How does a nanobody grip a surface that offers few polar side chains? This site, on a DUF4440 domain-containing protein from Paramuricea clavata, consists largely of nonpolar helix and strand residues bordered by proline-rich loops. A binder must cover these groups without crowding them or stranding a charge away from water. All structures and binding effects described here are computed, and none is measured.

Target sequence: MADVKAELQSRVAKLGECFVDKKPEEIINFYTDDCRVLPPGAPAVQGKEALKAFFGAMMKFVEKVDKVENNVLEIISMDGDLATSMNTDTTYDADGKIVVTNKSLTVWKKVDGLWQIHWTAWNGDKAAPTPA

Starting nanobody: QVQLQESGGGLEQPGGSLRLSCATSGVTFGSFGLGWYRQAPGKQRELVATFIFAGTTFYADFVEGRFTISRDNAKNTVYLQMNGLRPEDTAVYYCHALLFDGGYAKVEDYWGQGTQVTVSS

Backbone model:
Amino acid sequence: MADVKAELQSRVAKLGECFVDKKPEEIINFYTDDCRVLPPGAPAVQGKEALKAFFGAMMKFVEKVDKVENNVLEIISMDGDLATSMNTDTTYDADGKIVVTNKSLTVWKKVDGLWQIHWTAWNGDKAAPTPA
Amino acid sequence: QVQLQESGGGLEQPGGSLRLSCATSGVTFGSFGLGWYRQAPGKQRELVATFIFAGTTFYADFVEGRFTISRDNAKNTVYLQMNGLRPEDTAVYYCHALLFDGGYAKVEDYWGQGTQVTVSS
């Protein structure tokens, strides 16, 4: 009996490595063809082609990112080839300083024996800075 | 229609401070990127600081903690507080927005006209 939480944890760990390696063409392979990604304060990104463009644009800003820690905290529900999890992620720069922390709700779909991200929404743990 | 208008540049002494402002219209603060680039004479335009989405900030290494990006959503304005200015900070500073159209897999850059920052001797 496979531990689904451990399997999802392995998937998000590899995803984090792809972000550090700045490989958007590999990142999109963690997502279903008809995925939907819901970033904070921006329109939904639908499908792998839009997602590739999304992550490619993000790479313009991530030169300082050294480490991404992704954690599956809890599987909220499971039914056949669908699973829903609560996750966190933390991004570090080369000096080991935390750049961002997020929490997320992720719907996974098992496609051809492999869990893929179908829908995900995230937001930061900290409010954006306001001017003094 | 996207409009970005910078202000707040000027001449300053080393160690001094300036606050740049960028008034925006046609840009949601939830856009993919909203921030600041600079271009010194004879050099390529380079990132200084930006918001990604509504909350994540990135700073170029040369900032070294001296600059802070912030925003006021009620005024549709993004700011760059520049402290500890050095002569190498002399450049035209541009407000930049990066808009993502998820339905068309398309990314568009928008630039303001720029504001000159000069740090003497």
């Amino acid at each position: 009996m496979a531990d689904v939480k451990a399997e999802l944890q392995s998937r998000v760990a590899k995803l984090g490595e792809c972000f550090v390696d700045k490989k958007p063409e590999e990142i999109i392979n963690f997502y279903t063809d008809d995925c939907r990604v819901l970033p904070p304060g921006a329109p939904a990104v639908q499908g792998k082609e839009a997602l590739k463009a999304f992550f490619g644009a993000m790479m313009k800003f991530v030169e300082k990112v050294d480490k991404v820690e992704n954690n599956v905290l809890e599987i909220i529900s499971m039914d056949g080839d669908l699973a829903t999890s609560m996750n966190t992620d933390t991004t570090y720069d080369a000096d080991g300083k935390i750049v961002v922390t997020n929490k997320s709700l992720t719907v996974w779909k098992k496609v051809d024996g492999l869990w893929q991200i179908h829908w995900t929404a995230w937001n930061g743990d900290k409010a954006a800075p306001t001017p003094a | 229609q996207v409009q970005l208008q910078e202000s707040g540049g000027g001449l300053e002494q080393p160690g001094g401070s300036l606050r740049l402002s960028c008034a925006t219209s046609g840009v949601t603060f939830g856009s993919f990127g909203l921030g600041w680039y600079r271009q010194a004479p004879g050099k390529q335009r380079e990132l200084v600081a930006t918001f990604i989405f509504a909350g994540t900030t990135f700073y170029a290494d040369f900032v070294e903690g001296r600059f802070t990006i912030s925003r006021d959503n009620a005024k549709n304005t993004v700011y760059l507080q520049m402290n500890g200015l050095r002569p190498e900070d002399t450049a035209v500073y541009y407000c930049h927005a990066l808009l993502f159209d998820g339905g068309y897999a398309k990314v568009e850059d928008y630039w303001g006209q720029g504001t000159q920052v000069t740090v003497s001797s």

Numbering is sequential along each chain and follows no antibody scheme. Initially, the binder's Phe32 lies against target Phe54, Ala57, Met58 and Phe61, while its Phe53 reaches target Pro39, Pro40, Phe54, Met58 and Trp122. Each step is made on, and compared with, the parent sequence, meaning the best design so far.

## Step 1: G33F

The predicted effect of G33F, in CDR1, is negative. Gly33 has no steady target contact, and with phenylalanine there the binder cannot be placed reliably. The ring may be too bulky, although no contacts confirm this. The parent sequence stands.

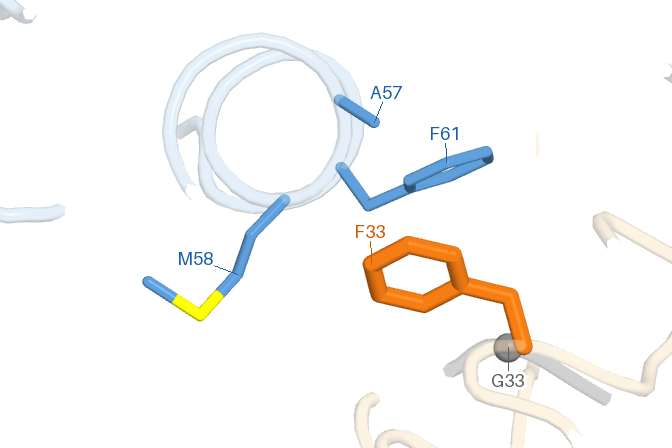
G33F beside target Ala57, Met58 and Phe61, with the old side chain gray, the new one orange and target residues blue. In every panel, a dashed line is a polar contact in that particular model; the discussion ignores those that don't recur across predictions.

## Step 2: T57I and E108Y

T57I in CDR2 and E108Y in CDR3 leave predicted affinity about the same. Thr57 grazes target Val99, whereas Ile57 rests on target Pro129. Binder position 108 makes no steady contact either way. Neither substitution is kept.

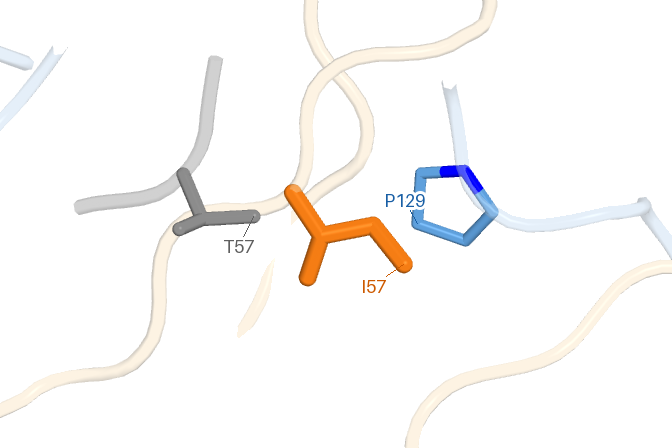
T57I with target Pro129.

## Step 3: Y104D and V107P

The CDR3 pair Y104D and V107P is expected to be roughly neutral. Tyr104 has no steady partner here, and Asp104 only brushes target Gln46 and Ala50. Pro107 extends valine's contact with target Ala57 to Ala53 and Phe54. Binder Gly103 gains a backbone hydrogen bond to target Ala44, while binder Phe100 trades target Phe54 for Pro43 and Ala44. The loop seems to rearrange without net benefit, and the pair is dropped.

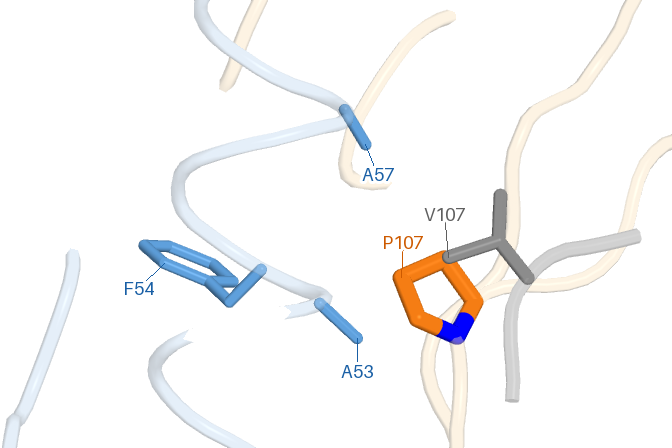
V107P with target Ala53, Phe54 and Ala57.

## Step 4: F53L

F53L, in CDR2, is predicted to improve binding and is carried forward. Leucine retains target Pro39, Pro40 and Phe54 but gives up Met58 and Trp122, and binder Phe58 loses target Val99. Contacts alone do not explain the gain. Perhaps a smaller, flexible hydrophobic side chain fits against the rigid prolines with less strain.

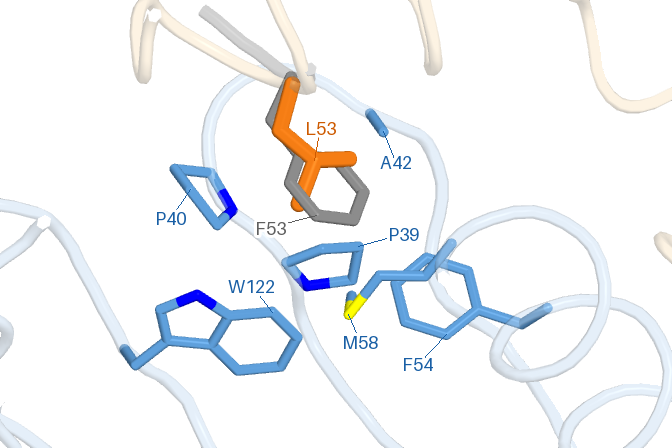
F53L among target Pro39, Pro40, Phe54, Met58 and Trp122.

## Step 5: T57I and G103N

With T57I in CDR2 and G103N in CDR3, predicted affinity is higher, and both enter the parent sequence. Thr57 already meets target Pro129 by now, and isoleucine offers that ring a wholly nonpolar partner. Asn103 skims target Ala50, where glycine has no steady contact. Binder Phe58 gains target Val65 and Val99, and binder Phe100 replaces Val107 against target Ala57. Neither substitution can be credited alone.

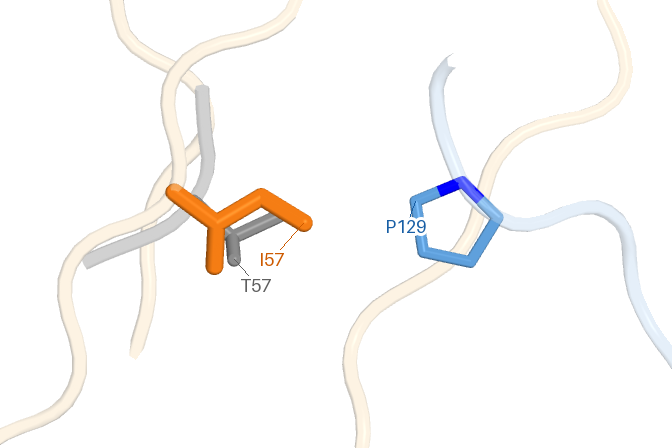
T57I beside target Pro129.

## Step 6: F32E and A54Y

F32E in CDR1 with A54Y in CDR2 is expected to reduce affinity sharply, and both are discarded. No dependable model of the complex results. Glutamate puts a charge where phenylalanine covers target Phe54, Ala57, Met58 and Phe61, and burying it there would be costly. Tyrosine may also crowd target Pro40, which the binder's small Ala54 already touches.

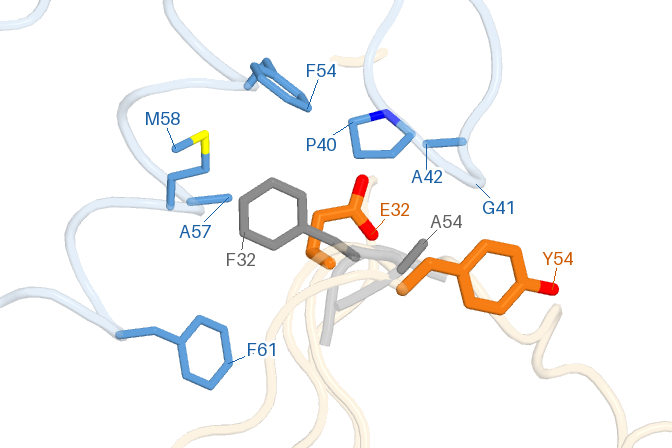
F32E and A54Y near target Pro40, Phe54, Ala57, Met58 and Phe61.

## Step 7: L53Y and T56S

Predicted affinity is much lower after the CDR2 substitutions L53Y and T56S, so the parent sequence stays. Tyr53 keeps target Pro40 and Phe54 but exchanges Pro39 for Trp122. Ser56, lacking threonine's methyl group, loses target Val100. Added bulk at one position and lost packing at the other could both contribute.

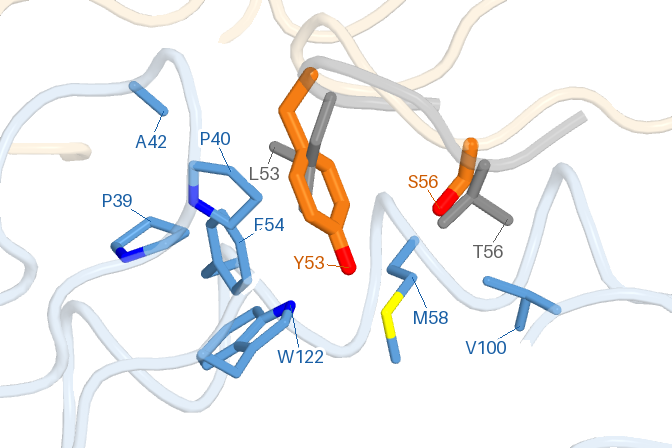
L53Y and T56S with target Pro39, Pro40, Phe54, Val100 and Trp122.

## Step 8: S31T and G33A

Together, S31T and G33A in CDR1 are expected to help, and both are retained. Thr31, like serine, only grazes target Gly41. Ala33 gains a contact with target Phe61, and binder Phe58 adds target Lys64. A methyl group plausibly fills a space too small for the ring tried in step 1, though its effect is not isolated.

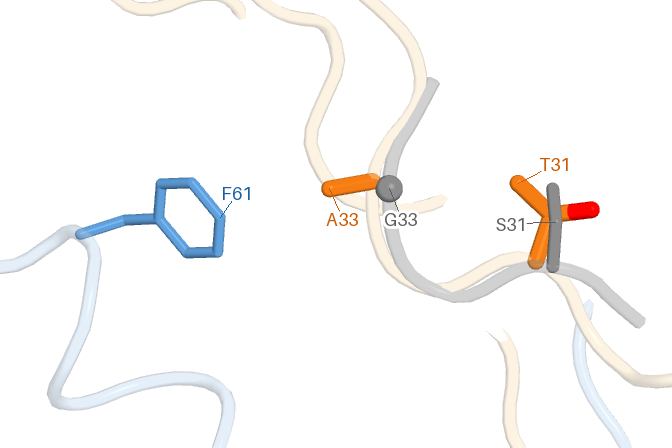
S31T and G33A with target Phe61.

## Step 9: A33L and G55R

A33L in CDR1 plus G55R in CDR2 is predicted to impair binding severely and is rejected. Leu33 still meets target Phe61, but binder Phe32 loses that ring, suggesting that leucine displaces its neighbor. Arg55 swaps glycine's faint contact with target Val100 for faint ones with Gly124, Ala128 and Pro129, none of which complements its charge. Binder Phe51 also loses target Pro129.

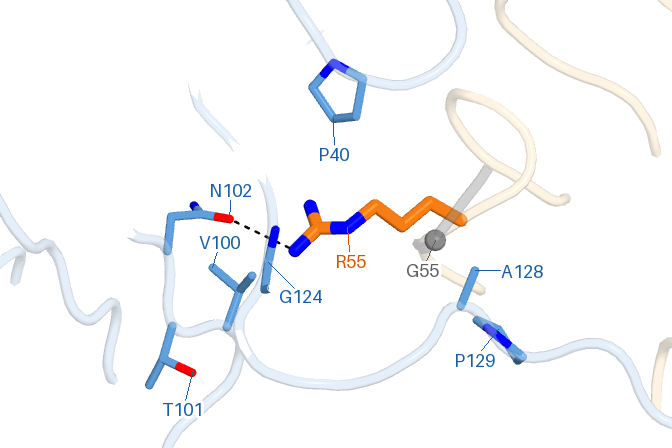
G55R, with the old binder laid onto the new pose, near target Val100, Gly124, Ala128 and Pro129.

## Step 10: G55S and Y59W

For G55S and Y59W, both in CDR2, the predicted effect is positive, and the pair is kept. Ser55 settles against target Ala128, whereas glycine only brushes target Val100. Trp59, like tyrosine, scarcely reaches target Lys64. The new contact suggests that a small side chain suits the target's C-terminal loop, but tryptophan may contribute too.

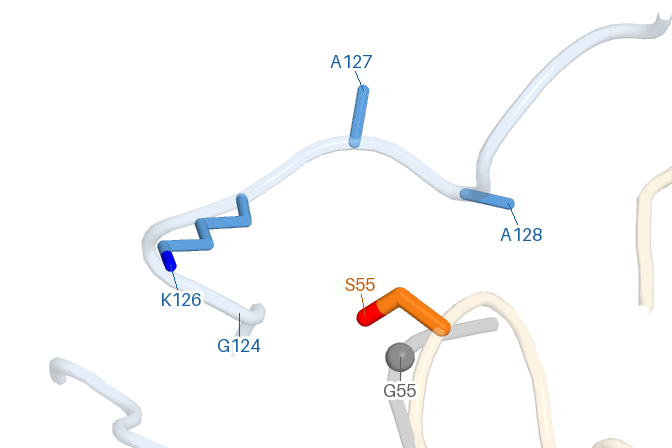
G55S with target Gly124, Lys126, Ala127 and Ala128.

## Step 11: L53K and V107E

L53K in CDR2 and V107E in CDR3 are expected to hurt greatly, and neither is kept. Lys53 holds target Phe54 and gains Ala42 but loses Pro39 and Pro40. Glu107 forms a salt bridge with target Lys60, where valine now has no steady contact. That bridge apparently cannot offset the lost packing and a charge amid nonpolar groups.

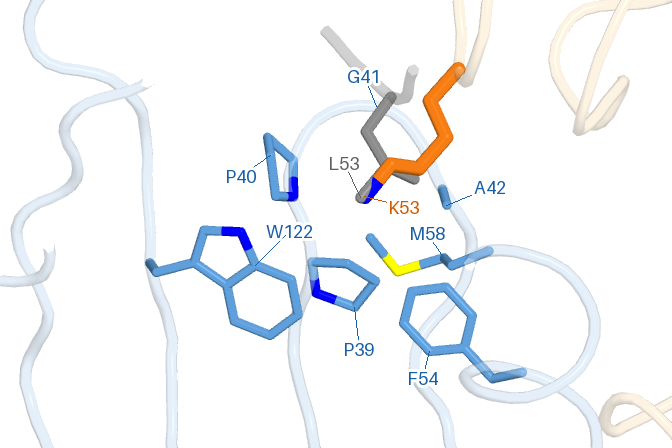
L53K among target Pro39, Pro40, Ala42 and Phe54.

## Step 12: I52F and Y104R

Combining I52F in CDR2 with Y104R in CDR3 has a strongly negative predicted effect, leaving the parent sequence unchanged. Phe52 keeps target Phe61 and adds Met58. Unlike in step 3, the parent's Tyr104 now hydrogen bonds to the backbone of target Pro43 and lies against Pro43, Val45, Ala50 and Phe54. Arginine keeps none of this, a likely cause, although the larger Phe52 may share responsibility.

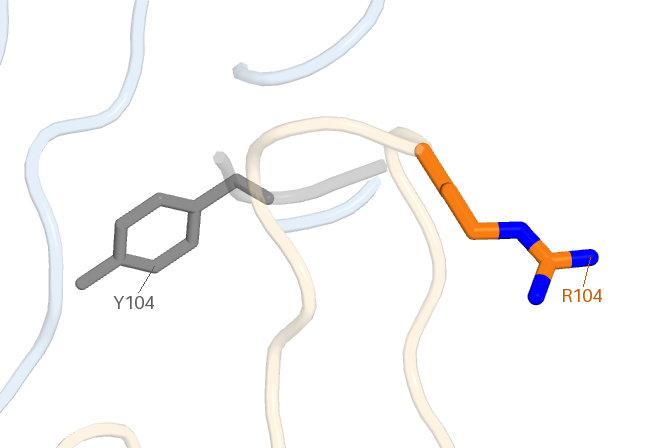
Y104R, with the old binder laid onto the new pose and no target residue close enough to draw.

## Step 13: F58I, V107A and E108Y

F58I in CDR2, with V107A and E108Y in CDR3, is expected to enhance affinity, and all three are carried forward. Ile58 retains target Phe61 but releases Val65 and Val99. Binder positions 107 and 108 have no steady contact before or after. Binder Asn103 now rests on target Gln46 and hydrogen bonds to its backbone, while binder Phe100 leaves target Ala53 and Phe54. The benefit may be indirect, through the shape of CDR3.

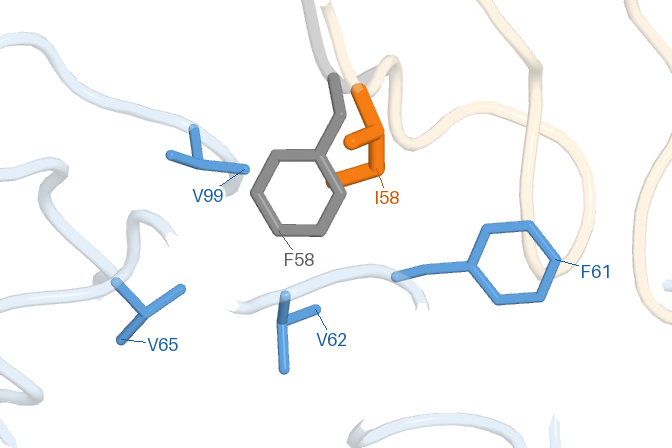
F58I with target Phe61, Val62, Val65 and Val99.

## Step 14: L53I and Y104N

L53I in CDR2 and Y104N in CDR3 give far lower predicted affinity and are discarded. Ile53 adds target Met58 and Trp122 to Pro40 and Phe54. Asn104 loses all of tyrosine's contacts, and binder Asn103 loses its hydrogen bond to target Gln46. A short amide probably cannot replace the aromatic ring, though isoleucine's different branching may also matter.

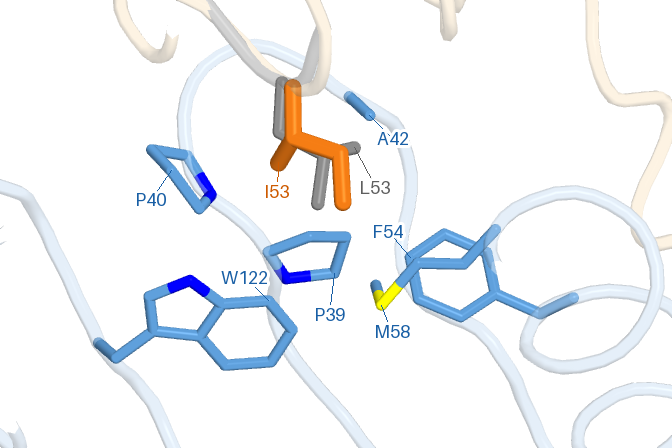
L53I among target Pro40, Phe54, Met58 and Trp122.

## Step 15: S55W and Y104R

S55W in CDR2 with Y104R in CDR3 is predicted to impair binding greatly, so the parent sequence stands. Ser55 by now hydrogen bonds to the backbone of target Lys126 and lies against Ala127 and Ala128, whereas tryptophan merely skims target Pro129. Arg104 again forfeits tyrosine's contacts. The binder shifts on the target, plausibly because two footholds are disturbed at once.

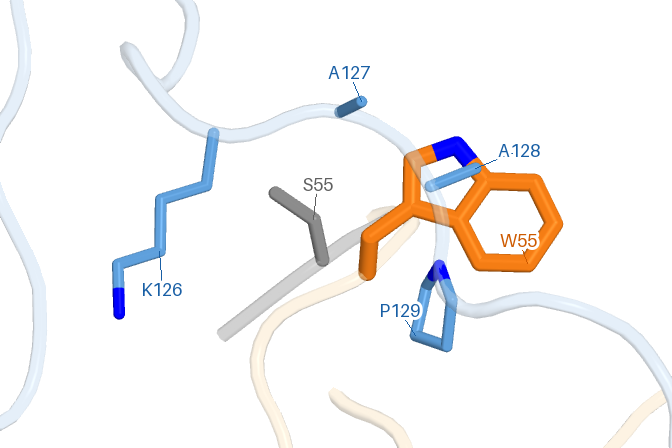
S55W with target Lys126, Ala127, Ala128 and Pro129.

## What the predictions favor

The best design comes from step 13, with predicted affinity far higher than at the start. It carries S31T, G33A, F53L, G55S, T57I, F58I, Y59W, G103N, V107A and E108Y.

Final nanobody: QVQLQESGGGLEQPGGSLRLSCATSGVTFGTFALGWYRQAPGKQRELVATFILASTIIWADFVEGRFTISRDNAKNTVYLQMNGLRPEDTAVYYCHALLFDGNYAKAYDYWGQGTQVTVSS

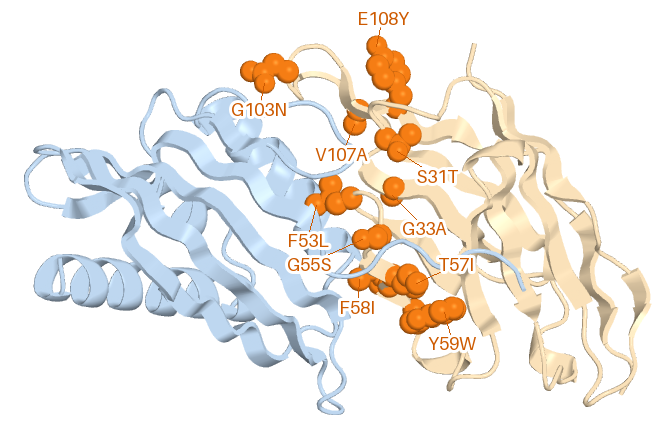
The final complex, with the target pale blue, the binder pale orange and side chains that differ from the start as orange spheres.

The predictions favor a largely hydrophobic cluster around target Phe61, built from binder Phe32, Ala33, Thr50, Ile52, Ile58 and Leu98, with binder Leu53 against target Pro40 and Phe54. Along the target's C-terminal loop, they favor a small, polar Ser55 on the binder, supported by packing from its Phe51, Ile57 and framework. In CDR3, they favor Asn103 and an aromatic Tyr104, which find hydrogen bond partners in the target's backbone.

Disfavored designs put charge at binder positions 32 or 53, add bulk at 33 or 52 through 55, or remove Tyr104 once it is engaged. Most of these lessons rest on combined substitutions, so individual roles remain inferences. Overall, predicted affinity seems to depend more on how well a side chain fits than on how much it touches.